Mutational analysis of a minibinder against a phage head-tail adaptor

The target was a phage head-tail adaptor, with the sequence: MGIGGNKSAVIQTAKVSKNKIGEPEKSYVDAVTSLKGWLDLLDGDSKHTTFNAKIQESTHIFLCDYVELQYKVEGKPDEKITPENSRMIIDGEIYEVKMYDDPMGMHEHLEIYLKYTGGR

The starting minibinder had the sequence: PPRRPFRRRTKSGHLVLVSFQPDGPEPPYILYGHLFVIVNDRLVRIPYEYLVEDEDEPDEEFLRAIDEEVNRALRERGLI

This is the structural model for those sequences.
Amino acid sequence: MGIGGNKSAVIQTAKVSKNKIGEPEKSYVDAVTSLKGWLDLLDGDSKHTTFNAKIQESTHIFLCDYVELQYKVEGKPDEKITPENSRMIIDGEIYEVKMYDDPMGMHEHLEIYLKYTGGR
Amino acid sequence: PPRRPFRRRTKSGHLVLVSFQPDGPEPPYILYGHLFVIVNDRLVRIPYEYLVEDEDEPDEEFLRAIDEEVNRALRERGLI
């Protein structure tokens, strides 16, 4: 039984292609859908225990049950979802991912640190 | 005390995700991280540290310390 959540999120991964004039164009495709979790605002006490630059850059945390951070690539092995190649959509708002934390590697839950960009 | 994340319902009835990791391989070490408490359909994050001086220390003392810290933090925030 999972921890539930007050939000349902989508993790999207970046796909680079060329536009009609041959220039690189970045687009996003869904990699993880219907990820239920708890979205909460980070405040000053979130930095209490340890210094971490990615956490300091974050505005929100998304807490959820463990999910595999991999996505399908046609004709290739599954690729890893990273902060650099992904973003999260929650309630139609775009969040930059700063860190995917699987504490102790136990595959029990994820602590996902996010930066809100104001929908742009 | 457990050295890995686990889930606990406190004696006061709160569901808590206990997310700690040790700062070293052997005692004395500090378990550090957060207590994530679900209350009133909201998430409350409580930073917390616990010193483990001896691996023979009973789990009951650790679990009692968690329950007390949850109650203290929720009272401070006006949630109980």
């Amino acid at each position: 039984m999972g921890i539930g959540g007050n939000k349902s999120a989508v993790i999207q991964t970046a796909k680079v292609s060329k536009n009609k004039i041959g220039e690189p164009e970045k687009s996003y495709v869904d990699a993880v859908t219907s990820l239920k979790g708890w979205l909460d605002l980070l405040d000053g006490d979130s930095k209490h225990t340890t210094f971490n630059a990615k956490i300091q850059e974050s505005t929100h945390i998304f807490l959820c049950d463990y999910v595999e951070l991999q996505y399908k690539v046609e004709g290739k092995p599954d690729e890893k979802i990273t902060p650099e190649n992904s973003r999260m959509i929650i309630d139609g708002e775009i969040y930059e991912v700063k860190m995917y934390d699987d504490p102790m590697g136990m595959h029990e839950h994820l602590e996902i640190y996010l930066k809100y960009t104001g929908g742009r | 005390p457990p050295r890995r994340p686990f889930r606990r319902r406190t004696k006061s009835g709160h569901l808590v995700l206990v997310s700690f990791q040790p700062d070293g391989p052997e005692p004395p070490y500090i378990l550090y991280g957060h207590l994530f408490v679900i209350v009133n359909d909201r998430l409350v994050r409580i930073p917390y540290e616990y010193l483990v001086e001896d691996e023979d220390e009973p789990d009951e003392e650790f679990l009692r310390a968690i329950d007390e810290e949850v109650n203290r933090a929720l009272r401070e925030r006006g949630l109980i």

All structures and binding effects described here were computed, and none was measured.

(1) R3L with S19Y was predicted to bind more weakly than the starting design, which remained the incumbent. Binder Ser19, on strand 2, had hydrogen-bonded to target Glu111, whereas binder Arg3, in a loop, only grazed target Met104. The mutant could not be placed reliably on the target. Tyrosine may have been too bulky for the serine's site, but the two mutations were not separated.

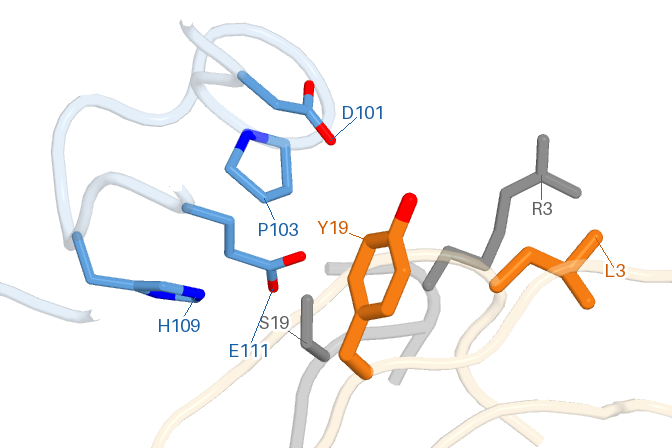
S19Y and R3L near target Asp101, Pro103, His109 and Glu111, with old side chains in gray, new ones in orange and target residues in blue. Dashes in these pictures mark polar contacts in a single prediction; the description keeps to bonds found in a majority of the models.

(2) Q21N with F36Y was modelled as neutral for binding and was not retained. On binder strand 4, Phe36 had rested against target Ile61, Leu63 and Glu111; tyrosine lost Ile61 but kept the others and added a hydrogen bond to Glu111. Shortening binder Gln21 to asparagine loosened its contact with target Met104. Either both mutations were tolerated or their effects cancelled.

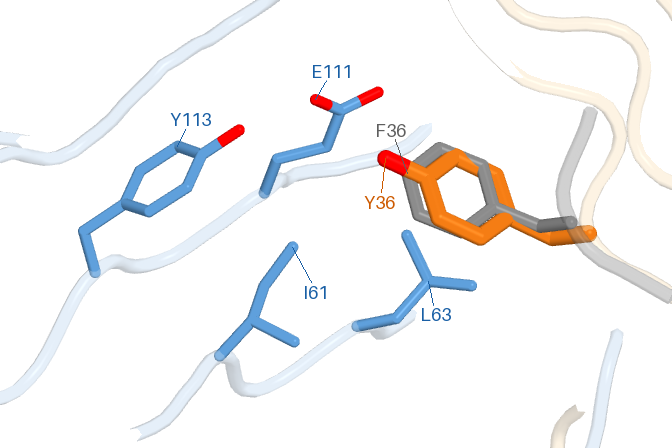
F36Y beside target Ile61, Leu63, Glu111 and Tyr113.

(3) For R4L, the predicted binding outlook was strongly positive, and this mutant became the incumbent. Binder Arg4 had lain against target Met106, while leucine only brushed Met104 and Met106. However, its neighbours in the binder loop, Arg3 and Pro5, both gained packing against Met106. The benefit probably came from the way the loop settled onto this nonpolar patch, more than from leucine's own contacts.

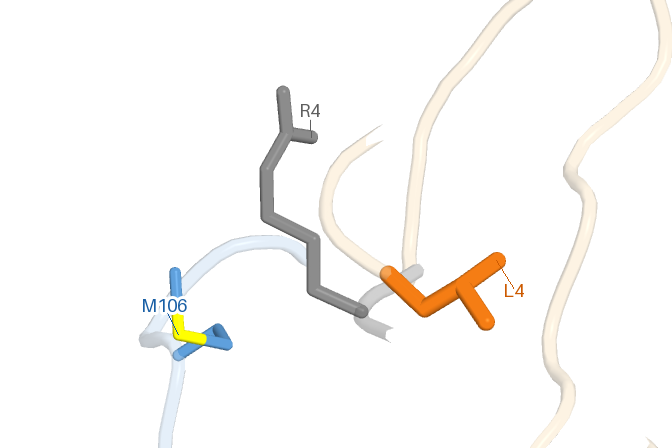
R4L beside target Met106.

(4) R3H with F36L was computed to bind more weakly than the incumbent and was discarded. Binder His3 lost the arginine's contact with target Met106, and binder Leu36 kept target Leu63 and Glu111 but not Ile61. Binder Pro22 also left target Met104, although new contacts formed elsewhere. Because mutant 2 had lost Ile61 without penalty, removal of the aromatic ring or of the loop packing seemed a likelier cause.

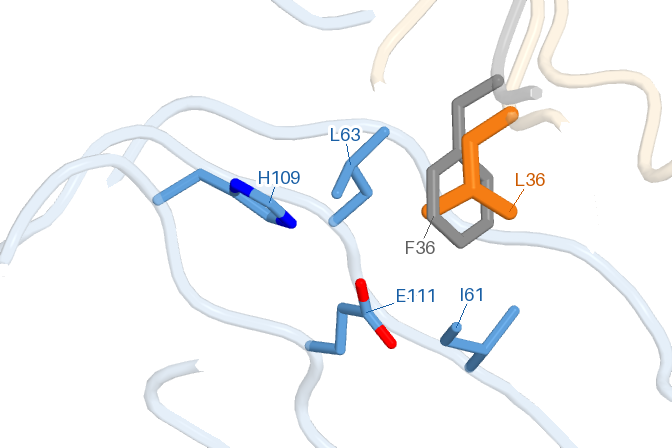
F36L among target Ile61, Leu63, His109 and Glu111.

(5) F20L with D54S was predicted to be favorable for binding, and both mutations were carried forward. Binder position 20, on strand 2, only skimmed target Met104 before and after, and loop position 54 had no lasting contact in either form. Binder Arg7 gained packing against target Glu108, but the mutated residues' own contacts did not explain the improvement.

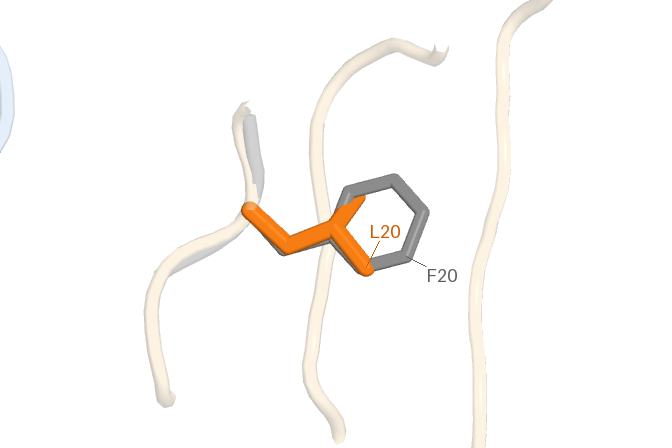
F20L, with no target residue close enough to be drawn.

(6) The computed outlook for L15F with L20K was strongly negative, and the incumbent stood. Binder Phe15, on strand 2, met target Ile3 as leucine had, while binder Lys20 made no persistent contact. Binder Arg7 lost its packing and salt bridge with target Glu108. Added bulk or charge may have disturbed the strand, though neither mutation could be blamed individually.

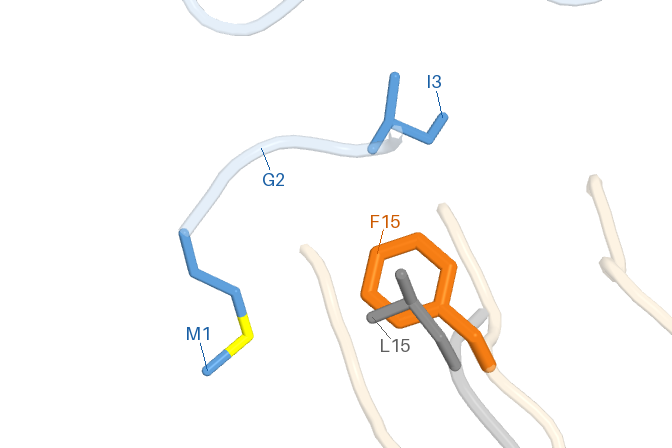
L15F beside target Met1, Gly2 and Ile3.

(7) S19N with R42V gave much weaker predicted binding than the incumbent and was rejected. Binder Asn19 preserved the hydrogen bond to target Glu111 and added contacts with Pro103 and His109; binder position 42 stayed at the fringe of target Trp38. Elsewhere, binder Arg7, Pro22 and Phe36 lost target Ile3, Met104 and Ile61, respectively, while binder Leu17 and Ile38 gained Ile3. Together with mutant 1, this suggested that a larger residue at position 19 displaced the binder.

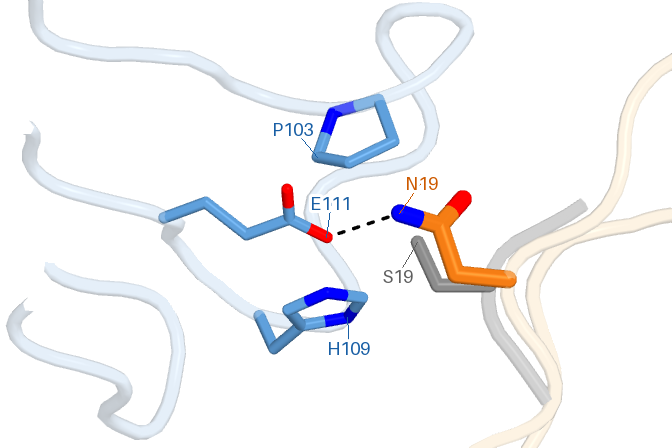
S19N near target Pro103, His109 and Glu111.

(8) R7K with L17I was computed to be neutral for binding and was not adopted. On binder strand 1, Lys7 retained the arginine's hydrogen bond to the target Met1 backbone, its packing against Ile3 and its salt bridge to Asp65, but lost Glu108. Binder Ile17, on strand 2, exchanged target Leu63 for Ile3 and kept His109. Conserving charge at one site and hydrophobicity at the other apparently sufficed.

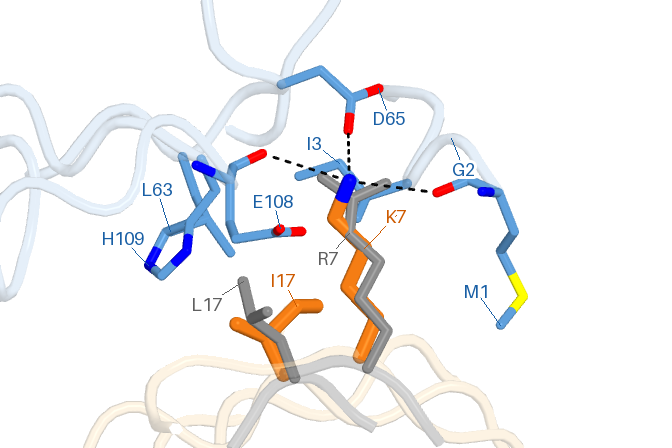
R7K and L17I among target Met1, Ile3, Leu63, Asp65, Glu108 and His109.

(9) F36I with R45T had a strongly negative modelled outlook, leaving the incumbent in place. On binder strand 5, threonine replaced the salt bridge from Arg45 to target Asp40 with packing against Ser46. Binder Ile36, like leucine before it, failed to reach target Ile61. A new salt bridge from binder Arg42 to target Asp40 evidently did not compensate for the changes.

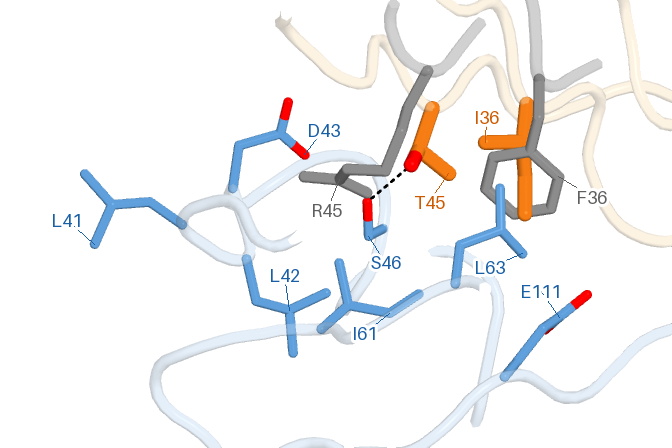
R45T and F36I near target Leu42, Ser46, Ile61, Leu63 and Glu111.

(10) L4R with R7K was expected to bind more weakly than the incumbent and was dropped. Binder Arg4 regained target Met106 and formed a salt bridge to Glu108, which binder Lys7 no longer contacted; binder Leu15 also lost target Ile3. L4R was the likelier cause, since it reversed the mutation isolated in mutant 3. A new salt bridge was thus no guarantee of improvement.

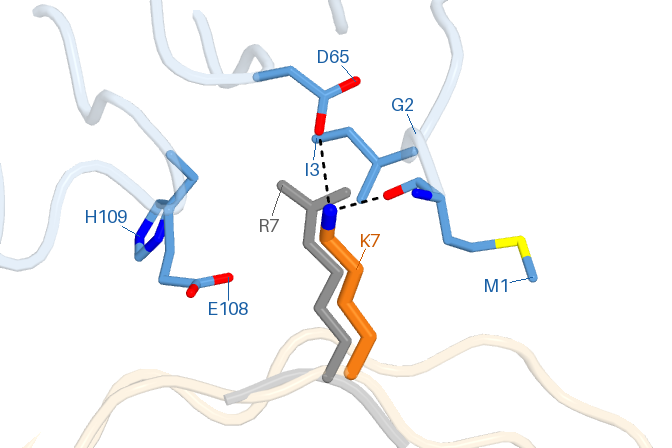
R7K near target Met1, Ile3, Asp65 and Glu108.

(11) L17I with L51E was modelled as favorable for binding, and the mutant became the incumbent. Binder Ile17 again traded target Leu63 for Ile3 while holding His109, and target Glu108 gained packing from binder Pro5 as it lost its packing and salt bridge with binder Arg7. Binder position 51 had no stable target contact before or after. As L17I had been neutral alongside R7K, the gain could not be assigned to either mutation.

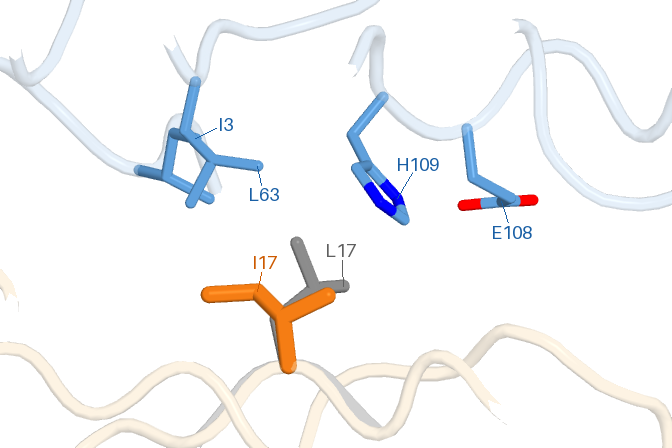
L17I among target Ile3, Leu63, Glu108 and His109.

(12) For P22E with R45W, the predicted outlook was strongly negative, and neither mutation was kept. Binder Glu22 gave up the proline's packing against target Met104. Binder Trp45 lay against target Leu42 and Ser46 but lacked the arginine's salt bridge to Asp40 and hydrogen bond to Ser46. Both changes plausibly mismatched the surface, placing a charge near methionine and removing one near aspartate.

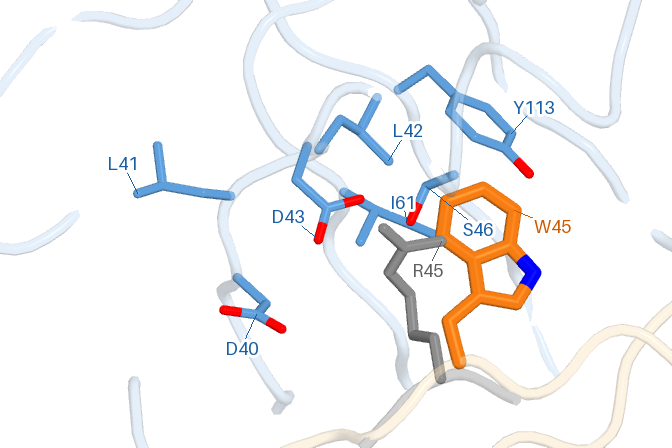
R45W near target Asp40, Leu42 and Ser46.

(13) R7Y with R45N was computed to bind far more weakly than the incumbent and was set aside. Binder Tyr7 kept only target Ile3, losing the Asp65 salt bridge and the hydrogen bonds to the Met1 and Glu108 backbones. Binder Asn45 hydrogen-bonded to target Asp40 and the Leu41 backbone but could not form an ion pair. Binder Leu15 and Ile17 also lost contacts. Removing two positive charges that faced acidic residues probably contributed.

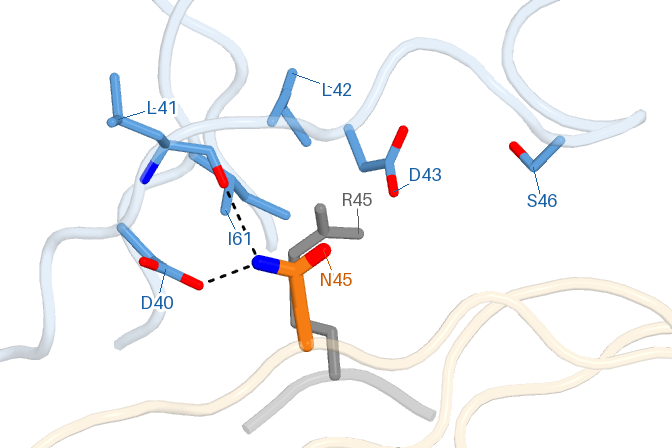
R45N near target Asp40, Leu41 and Ser46.

(14) L15A was predicted to be unfavorable for binding, so leucine was retained. Binder Leu15 had packed against target Ile3, which alanine no longer reached. With no accompanying mutation, the result pointed to the value of this hydrophobic contact.

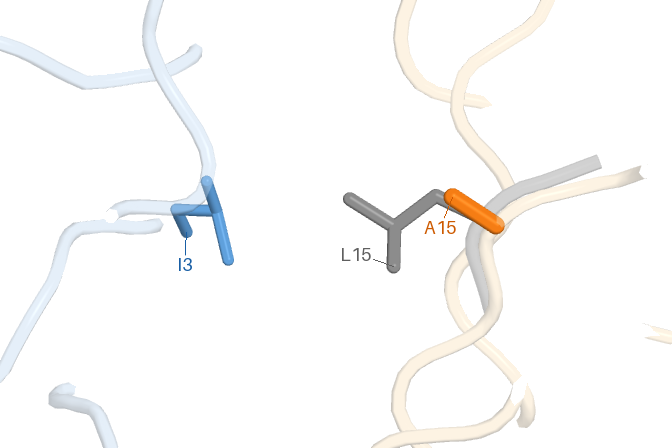
L15A beside target Ile3.

(15) The modelled outlook for D41N with R45A was strongly negative, and the incumbent was unchanged. Binder Asn41, in a loop, gained a backbone hydrogen bond to target Asn6. Binder Ala45, however, lost the polar links to target Asp40 and Ser46, and binder Leu15 slipped off target Ile3. Truncating the arginine was the more plausible cause, given the other mutants at that position.

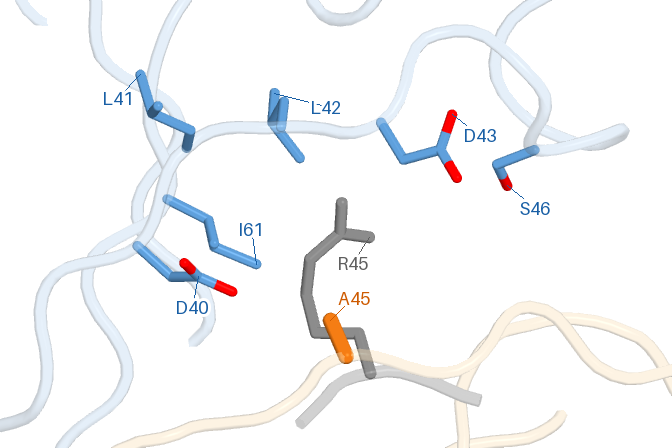
R45A near target Asp40, Leu42 and Ser46.

(16) R7K with I17V was roughly equivalent to the incumbent in predicted binding and did not replace it. Binder Lys7 reproduced the arginine's contacts, while the smaller binder Val17 held target His109 but lost Ile3. The salt bridge from binder Arg45 to target Asp40 also disappeared, suggesting that this ion pair alone did not account for the apparent importance of Arg45.

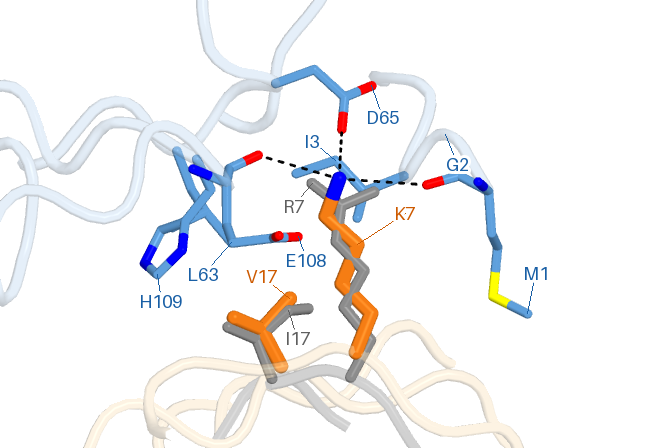
R7K and I17V among target Met1, Ile3, Asp65, Glu108 and His109.

(17) L4K with R45K was computed to be strongly unfavorable for binding and was rejected. Binder Lys4 contacted target Met106 and paired with Glu108, as arginine had in mutant 10. Binder Lys45 kept its charge yet lost target Asp40 and Ser46, merely grazing Leu42 and Tyr113. Position 45 may have needed the reach and hydrogen bonding of a guanidinium group, although a cation at position 4 was also suspect.

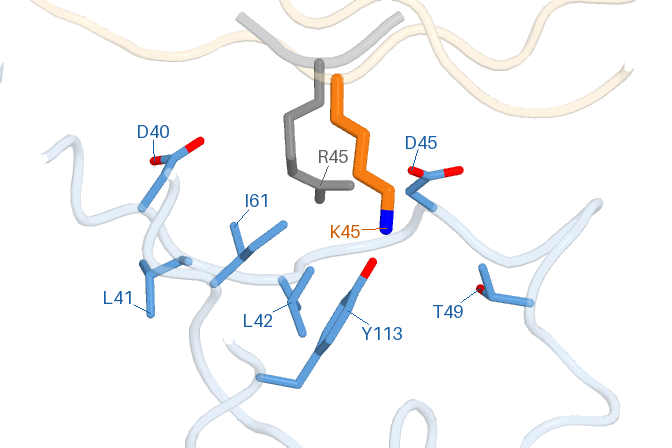
R45K near target Asp40, Leu42 and Tyr113.

The best design overall was mutant 11, which carried R4L, L17I, F20L, L51E and D54S. It was predicted to bind far better than the starting design, through a confidently modelled interface. Its sequence was: PPRLPFRRRTKSGHLVIVSLQPDGPEPPYILYGHLFVIVNDRLVRIPYEYEVESEDEPDEEFLRAIDEEVNRALRERGLI

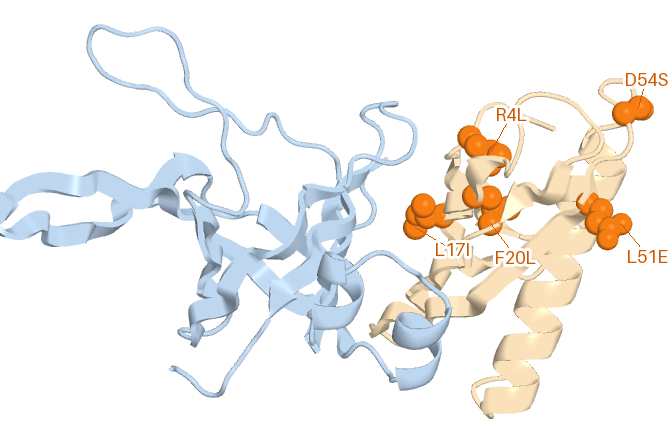
The final complex, with the target in pale blue, the binder in pale orange and side chains that differ from the start as orange spheres.

Taken together, the predictions favored a binder that covered the target's nonpolar patches and offered polar partners to its acidic residues. In the binder's N-terminal loop, leucine was preferred to a cation at position 4, with Arg3 and Pro5 lying against target Met106, and binder Pro5 and Pro22 against target Met104. Target Ile3 was best served by leucine at binder position 15, and target His109 by an aliphatic residue at position 17. An aromatic ring appeared preferable at binder position 36, beside target Leu63 and Glu111. Binder Ile38 and Leu43 covered target Trp38 but were never varied.

Among the binder's polar positions, the predictions favored arginine or lysine at 7, facing target Asp65 and the Met1 backbone; a small hydrogen-bonding serine at 19, facing target Glu111; and arginine specifically at 45, facing target Asp40 and Ser46. They argued against truncating binder Leu15, enlarging Ser19, making Phe36 aliphatic or replacing Arg45. Only the preferences at positions 4 and 15 were supported by single mutations, and the rest were inferred from pairs.